Client: My target is a Mov34/MPN/PAD-1 family protein from Bacillaceae: MRNNKLTLIQVAHDELLEHCRSELPYEACGIVSGVNNTVISVWKLKNEIKSEKRYFVSKETVQQIFSEISCKGEDVLGIYHSHPKTSPVPSKFDLMNHPYQQVKMIIVSLKRKEPVIKCYEIVNQKFLETTLIVN

My starting binder is a nanobody: QVQLQESGGGLVQAGGSLRLSCAVSGITISDYIMYWYRQAPGKQRELVAIIYDDGDVYYADSAKGRFTISRDNTKNTVYLQMDNLKPEDTAVYYCNARAYGLDYWGQGTQVTVSS

Co-folded model of the target and the binder:
Amino acid sequence: MRNNKLTLIQVAHDELLEHCRSELPYEACGIVSGVNNTVISVWKLKNEIKSEKRYFVSKETVQQIFSEISCKGEDVLGIYHSHPKTSPVPSKFDLMNHPYQQVKMIIVSLKRKEPVIKCYEIVNQKFLETTLIVN
Amino acid sequence: QVQLQESGGGLVQAGGSLRLSCAVSGITISDYIMYWYRQAPGKQRELVAIIYDDGDVYYADSAKGRFTISRDNTKNTVYLQMDNLKPEDTAVYYCNARAYGLDYWGQGTQVTVSS
């Protein structure tokens, strides 16, 4: 099996979930950053539309956050969004909307009482689930 | 190679209507998420409307009930019907196409609404 994984420290995992819950019933979105495939920072974004099934963030906002991540000496590791009512499987829209193939897609499903977080690599308009570890 | 050309702007009295067009070449609009944005002098560019690849639509609060986004896939053209125009709608209006990390912009068309 490929050694293709993403690790979230517990604080980052908890912050990501709290953000996604706080935006219900709408989709939340944000960026995660860190070093050596370990997420240590969560960058919450305001979803610029009120939608339960889609998100939008301006190019200018994303570019500003990428600049801040670089100044912190971290790498952009993933872009996350939530699925308030659906499984953590990427939709066609999620694939179209994902801006960078080298950046993982993280989906937080709040469909069930216990949240489910999945991580994906996006290749050629398709997705491949990668291992997600919480430490 | 990819070109988005807006047209249909102009001067109109408050309460009037305009229909903007975005003629697209070099890509097929049904493969993209299509946007209308606007920018008034001295202000940040703001989202007006979205039409998704499946035909679903979204409107910013400032546009709801007055503006209608649509497309004609056979003409490869996106439209913005603007009704009951107000002086606050005065801006340059831009068409934008995005998908899979690609991002294309038109050069804009001026809309001026007189009181």

Where do they meet?

Consultant: The nanobody covers the target's hydrophobic Ile49, Phe56, Phe93, Leu95 and Met96, and forms salt bridges with its Lys53, Arg54, Glu60 and Lys92. Numbering is sequential along each chain, with no antibody scheme. All structures and binding outcomes here are computed, not measured.

Client: The binder's Asp53 pairs with target Lys92 and rests on Met96, which binder Ala99 grazes. Does tyrosine in place of Asp53, with leucine in place of Ala99, sacrifice binding strength?

Consultant: Yes, predicted strength falls sharply, and no reliable pose emerges. Lost charge or added bulk could be responsible.

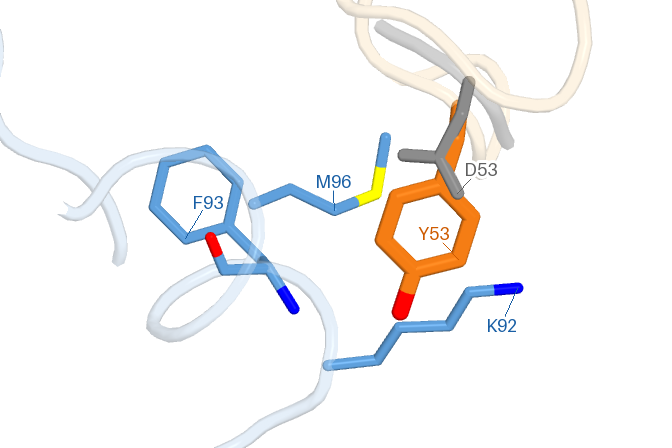
Tyrosine (orange) in place of Asp53 (gray), with target Lys92, Phe93 and Met96 (blue). The close-ups each come from a single predicted structure, whose polar contacts are dashed; some don't hold up in repeat predictions, and the text doesn't count them.

Client: Neither Thr28 nor Leu102 steadily touches the target. Does aspartate in place of Thr28, with asparagine in place of Leu102, make a weaker or stronger partner?

Consultant: Much weaker, the prediction suggests. Its placement is uncertain, and the contacts don't explain the loss.

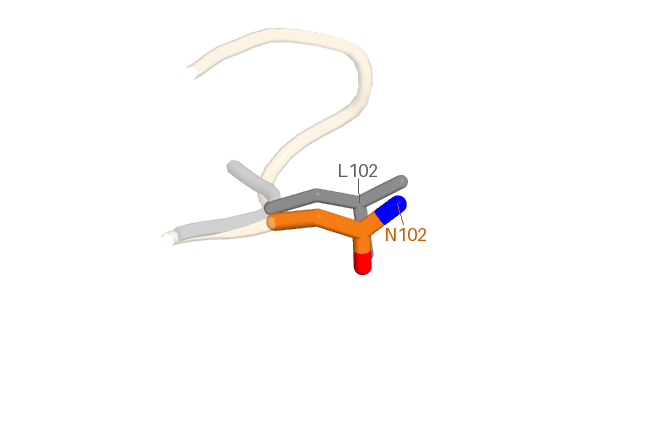
Asparagine in place of Leu102, overlaid on the earlier pose, with no target residue close enough to draw.

Client: Gly101 brushes target Met96, His98 and Pro99. Where does glutamate in place of Gly101 stand against the incumbent, our best design so far?

Consultant: Far behind in predicted binding, without a dependable pose. A long, charged side chain may fit poorly there.

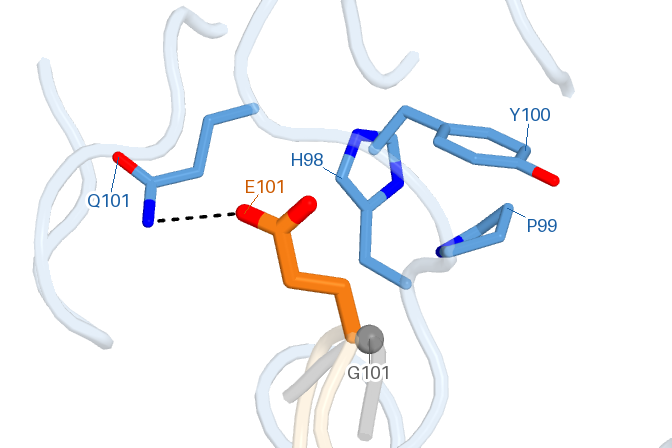
Glutamate in place of Gly101, with the target's His98, Pro99, Tyr100 and Gln101.

Client: The binder's Tyr100 lies against target Leu95, Met96 and Gln125, with a backbone hydrogen bond to Met96. Is the binder better or worse with asparagine in place of Tyr100 and isoleucine in place of neighboring Ala99?

Consultant: Much worse, as modelled, with no settled pose. Losing the ring may cost packing, but the swaps aren't separated.

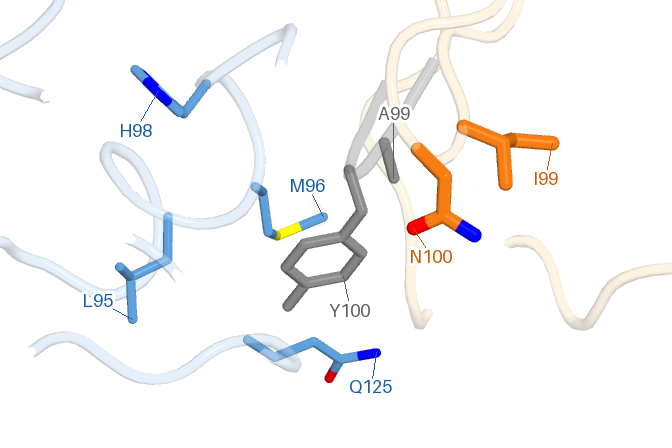
Asparagine in place of Tyr100 and isoleucine in place of Ala99, overlaid on the earlier pose, with target Leu95, Met96 and Gln125.

Client: Tyr52 leans on target Arg54 and Phe93. Does isoleucine in place of Tyr52, with tryptophan in place of Tyr100, sacrifice strength?

Consultant: Yes, a large loss is predicted, and the pose is unclear. Either position may be sensitive to shape.

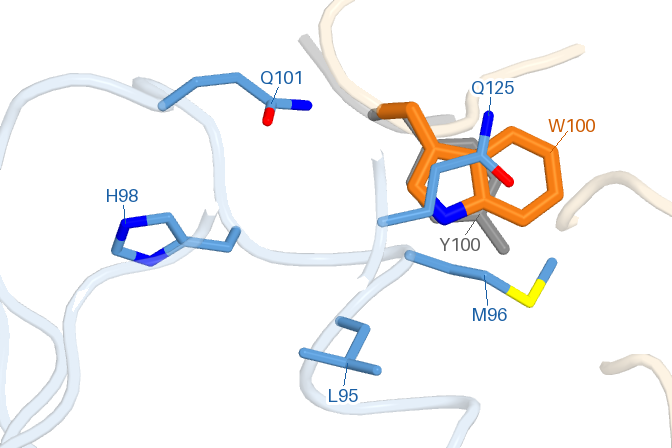
Tryptophan in place of Tyr100, with target Leu95, Met96 and Gln125.

Client: Arg98 skims target Phe56 and Val57. Is a variant with glutamine in place of Arg98 and tyrosine in place of Gly101 weaker or stronger?

Consultant: Far weaker, by computation, with no trustworthy placement. Crowding near target Pro99 is one possible cause.

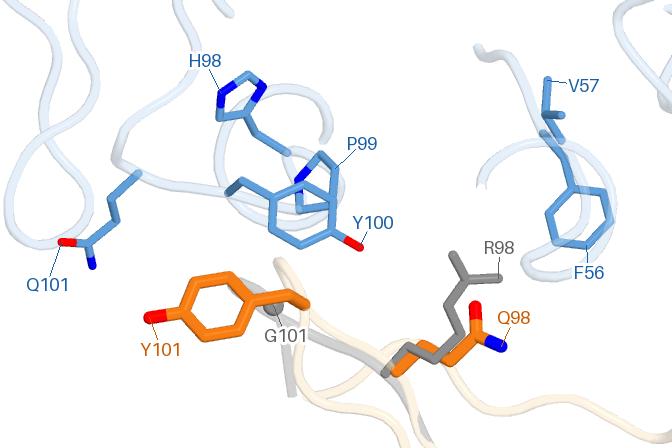
Tyrosine in place of Gly101 and glutamine in place of Arg98, with target Phe56, Val57, His98 and Pro99.

Client: Where does tryptophan in place of Asp53, the partner of target Lys92, stand on its own?

Consultant: Behind the incumbent in predicted binding, so the starting design stays. The pose is uncertain, but a bulky neutral ring cannot supply that salt bridge, which may explain the drop.

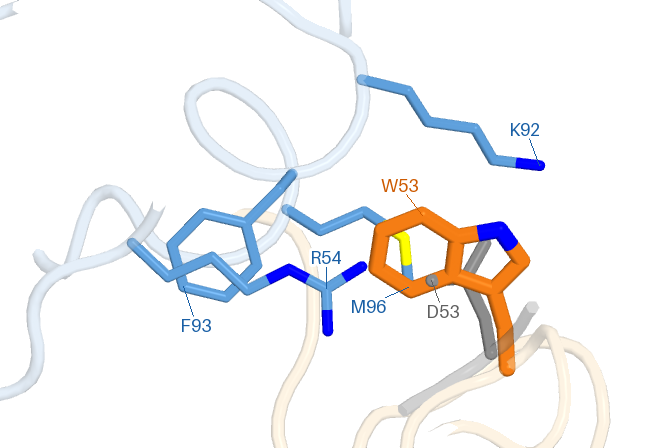
Tryptophan in place of Asp53, with target Arg54, Lys92, Phe93 and Met96.

Client: Together, Tyr52 and Asp53 touch target Arg54, Lys92, Phe93 and Met96. Does glutamate in place of each make a better or worse binder?

Consultant: A better one, as predicted, and it becomes the incumbent. Glu52 keeps the packing on target Arg54 and Phe93 and adds a salt bridge to Arg54. Glu53 rests on target Met96 without the Lys92 bridge.

Elsewhere, binder Ile33 and Tyr35 reach target Asn97, binder Tyr37 shifts from target Phe56 to Ser58, and binder Asp54 and Asp56 lose their Arg54 bridges. The gain may reflect this whole rearrangement.

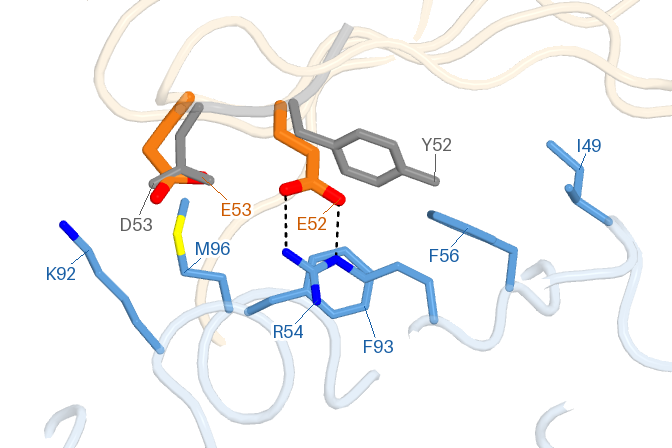
Glutamate in place of both Tyr52 and Asp53, with target Arg54, Lys92, Phe93 and Met96.

Client: Does phenylalanine in place of Glu52, which now bridges to target Arg54, sacrifice strength?

Consultant: No, predicted strength improves, and this variant takes over. Phe52 still lies against target Arg54 and Phe93. Binder Glu53 and Asp54 now pair with Arg54, and Glu53 touches target Lys92, while the Asn97 and Ser58 contacts go. The ring probably supplies packing while neighboring acids satisfy the charge.

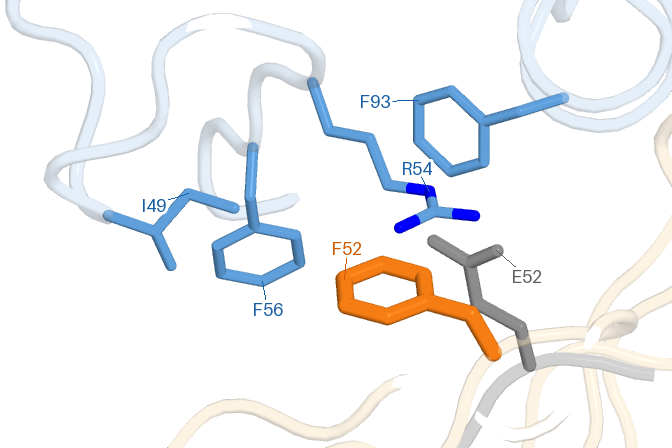
Phenylalanine in place of Glu52, with target Ile49, Arg54, Phe56 and Phe93.

Client: Besides that bridge, Glu53 contacts target Lys92, Phe93 and Met96. Does valine in place of Glu53 make a weaker or stronger partner?

Consultant: Much weaker, it appears from the prediction. Valine keeps only target Met96, probably because it lacks both reach and charge.

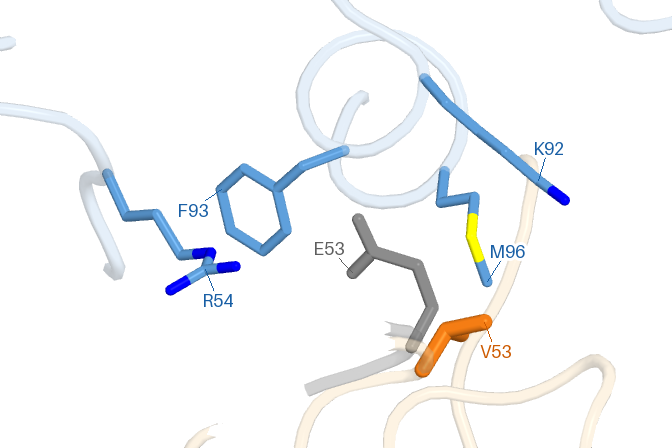
Valine in place of Glu53, with target Arg54, Lys92, Phe93 and Met96.

Client: Where does a variant stand with methionine in place of that same Glu53 and arginine in place of Gly101, beside target Pro99?

Consultant: Far behind the incumbent in modelled binding, with no reliable pose. Methionine offers length without charge, and arginine may be too large; either could matter.

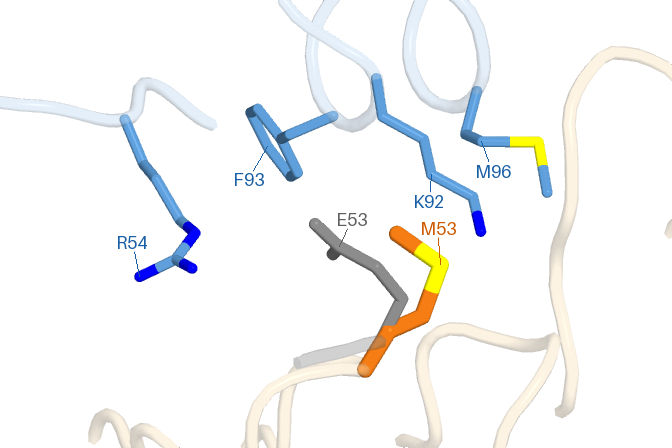
Methionine in place of Glu53, with target Arg54, Lys92, Phe93 and Met96.

Client: Phe52 meets target Arg54 and Phe93, and Ala99 just reaches target Met96. Is the binder better or worse with tyrosine in place of Phe52 and asparagine in place of Ala99?

Consultant: Much worse, by prediction, and its pose is unresolved. The starting design accommodates Tyr52, which casts suspicion on Asn99 without proving it responsible.

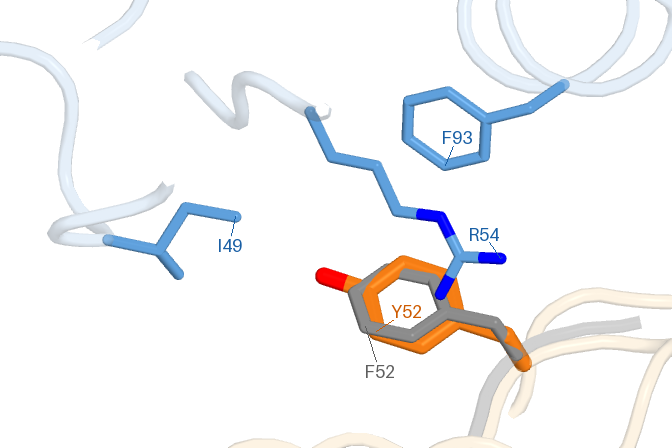
Tyrosine in place of Phe52, with target Ile49, Arg54 and Phe93.

Client: Tyr35 sits against target Phe56, while Glu53 pairs with target Arg54. Does phenylalanine in place of Tyr35, with arginine in place of Glu53, sacrifice strength?

Consultant: Yes, computed strength drops steeply, with no clear placement. Target Arg54 and Lys92 may repel the arginine, though the missing hydroxyl could also contribute.

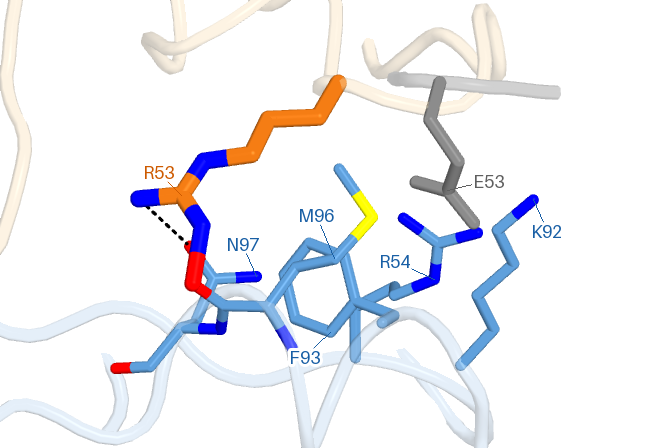
Arginine in place of Glu53, with target Arg54, Lys92, Phe93 and Met96.

Client: Tyr58 touches target Ile49 and hydrogen-bonds to the backbone of target Glu48, while Gly101 only grazes the target. Does tryptophan in place of Tyr58, with threonine in place of Gly101, make a weaker or stronger partner?

Consultant: Stronger, the prediction suggests, and both swaps carry forward. Trp58 lies on target Ile49 and hydrogen-bonds to its backbone, and Thr101 settles against target Pro99, although Glu53 loses its Arg54 bridge. The broader ring, the compact threonine or both may improve the fit.

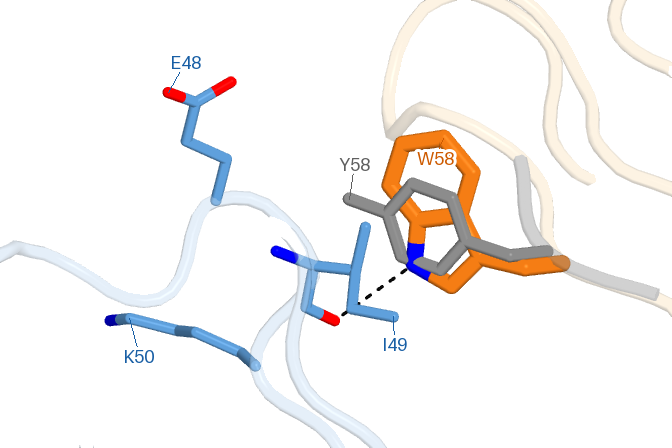
Tryptophan in place of Tyr58, with target Glu48, Ile49 and Lys50.

Client: The binder's Ile50 makes only glancing contact with target Ile49. Where does valine in place of Ile50 stand?

Consultant: Far behind the incumbent in predicted binding. Valine has no lasting target contact. So small a contact loss hardly explains the drop; perhaps isoleucine braces neighboring binder side chains.

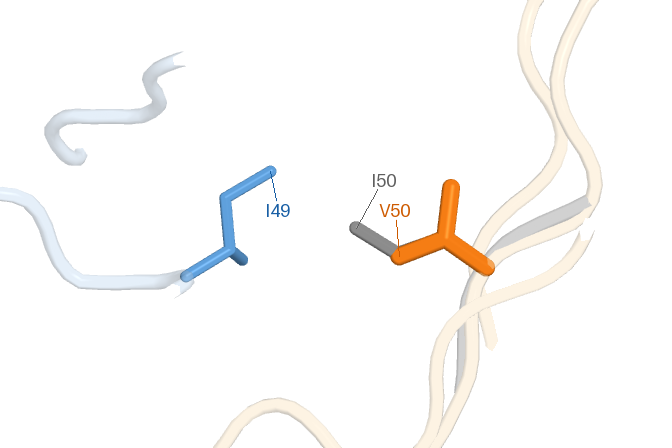
Valine in place of Ile50, with target Ile49.

Client: Tyr32 brushes target Met96, and binder Tyr100 still holds target Leu95, Met96 and Gln125. Does glycine in place of each tyrosine make a better or worse binder?

Consultant: A far worse one, as modelled, with no convincing pose. Removing both rings probably costs packing and loosens the loops.

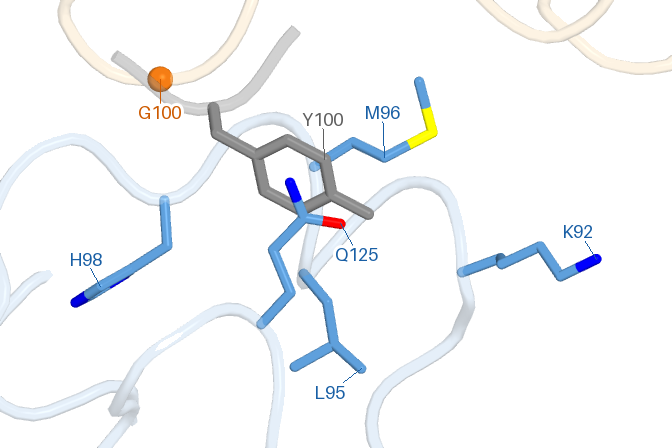
Glycine in place of Tyr100, with target Leu95, Met96 and Gln125.

Client: Which design comes out best overall?

Consultant: The one carrying Phe52, Glu53, Trp58 and Thr101. It is predicted to bind far better than the start, with a confidently modelled interface: QVQLQESGGGLVQAGGSLRLSCAVSGITISDYIMYWYRQAPGKQRELVAIIFEDGDVWYADSAKGRFTISRDNTKNTVYLQMDNLKPEDTAVYYCNARAYTLDYWGQGTQVTVSS

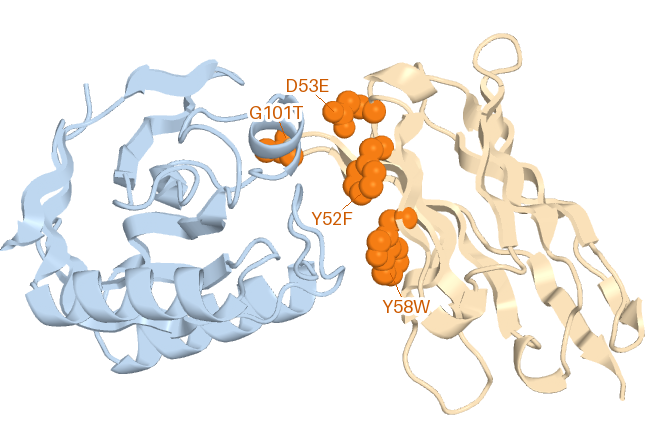
The whole final complex, with the target pale blue, the binder pale orange and side chains that differ from the start as orange spheres.

Client: So what does this target want from a binder?

Consultant: The predictions favor hydrophobic packing bordered by complementary charges. In CDR2, that means phenylalanine at 52 against target Arg54 and Phe93, an acid at 53, and Asp54 and Asp56 pairing with target Arg54. Trp58 on target Ile49 and Thr101 on target Pro99 are favored together, their separate contributions unknown.

The modelled interface also rests on binder Ile33 against target Phe93 and Met96, binder Tyr35 and Leu47 against target Phe56, and binder Tyr100 against target Leu95, Met96 and Gln125. Binder Arg45 and Asp103 pair with target Glu60 and Lys59, respectively.

The predictions argue against valine or tryptophan at 53, glutamate at 101 and shortening Ile50. Every variant altering the binder's Ala99 or Tyr100 also fares poorly, though always with a second swap, so keeping both is the cautious choice.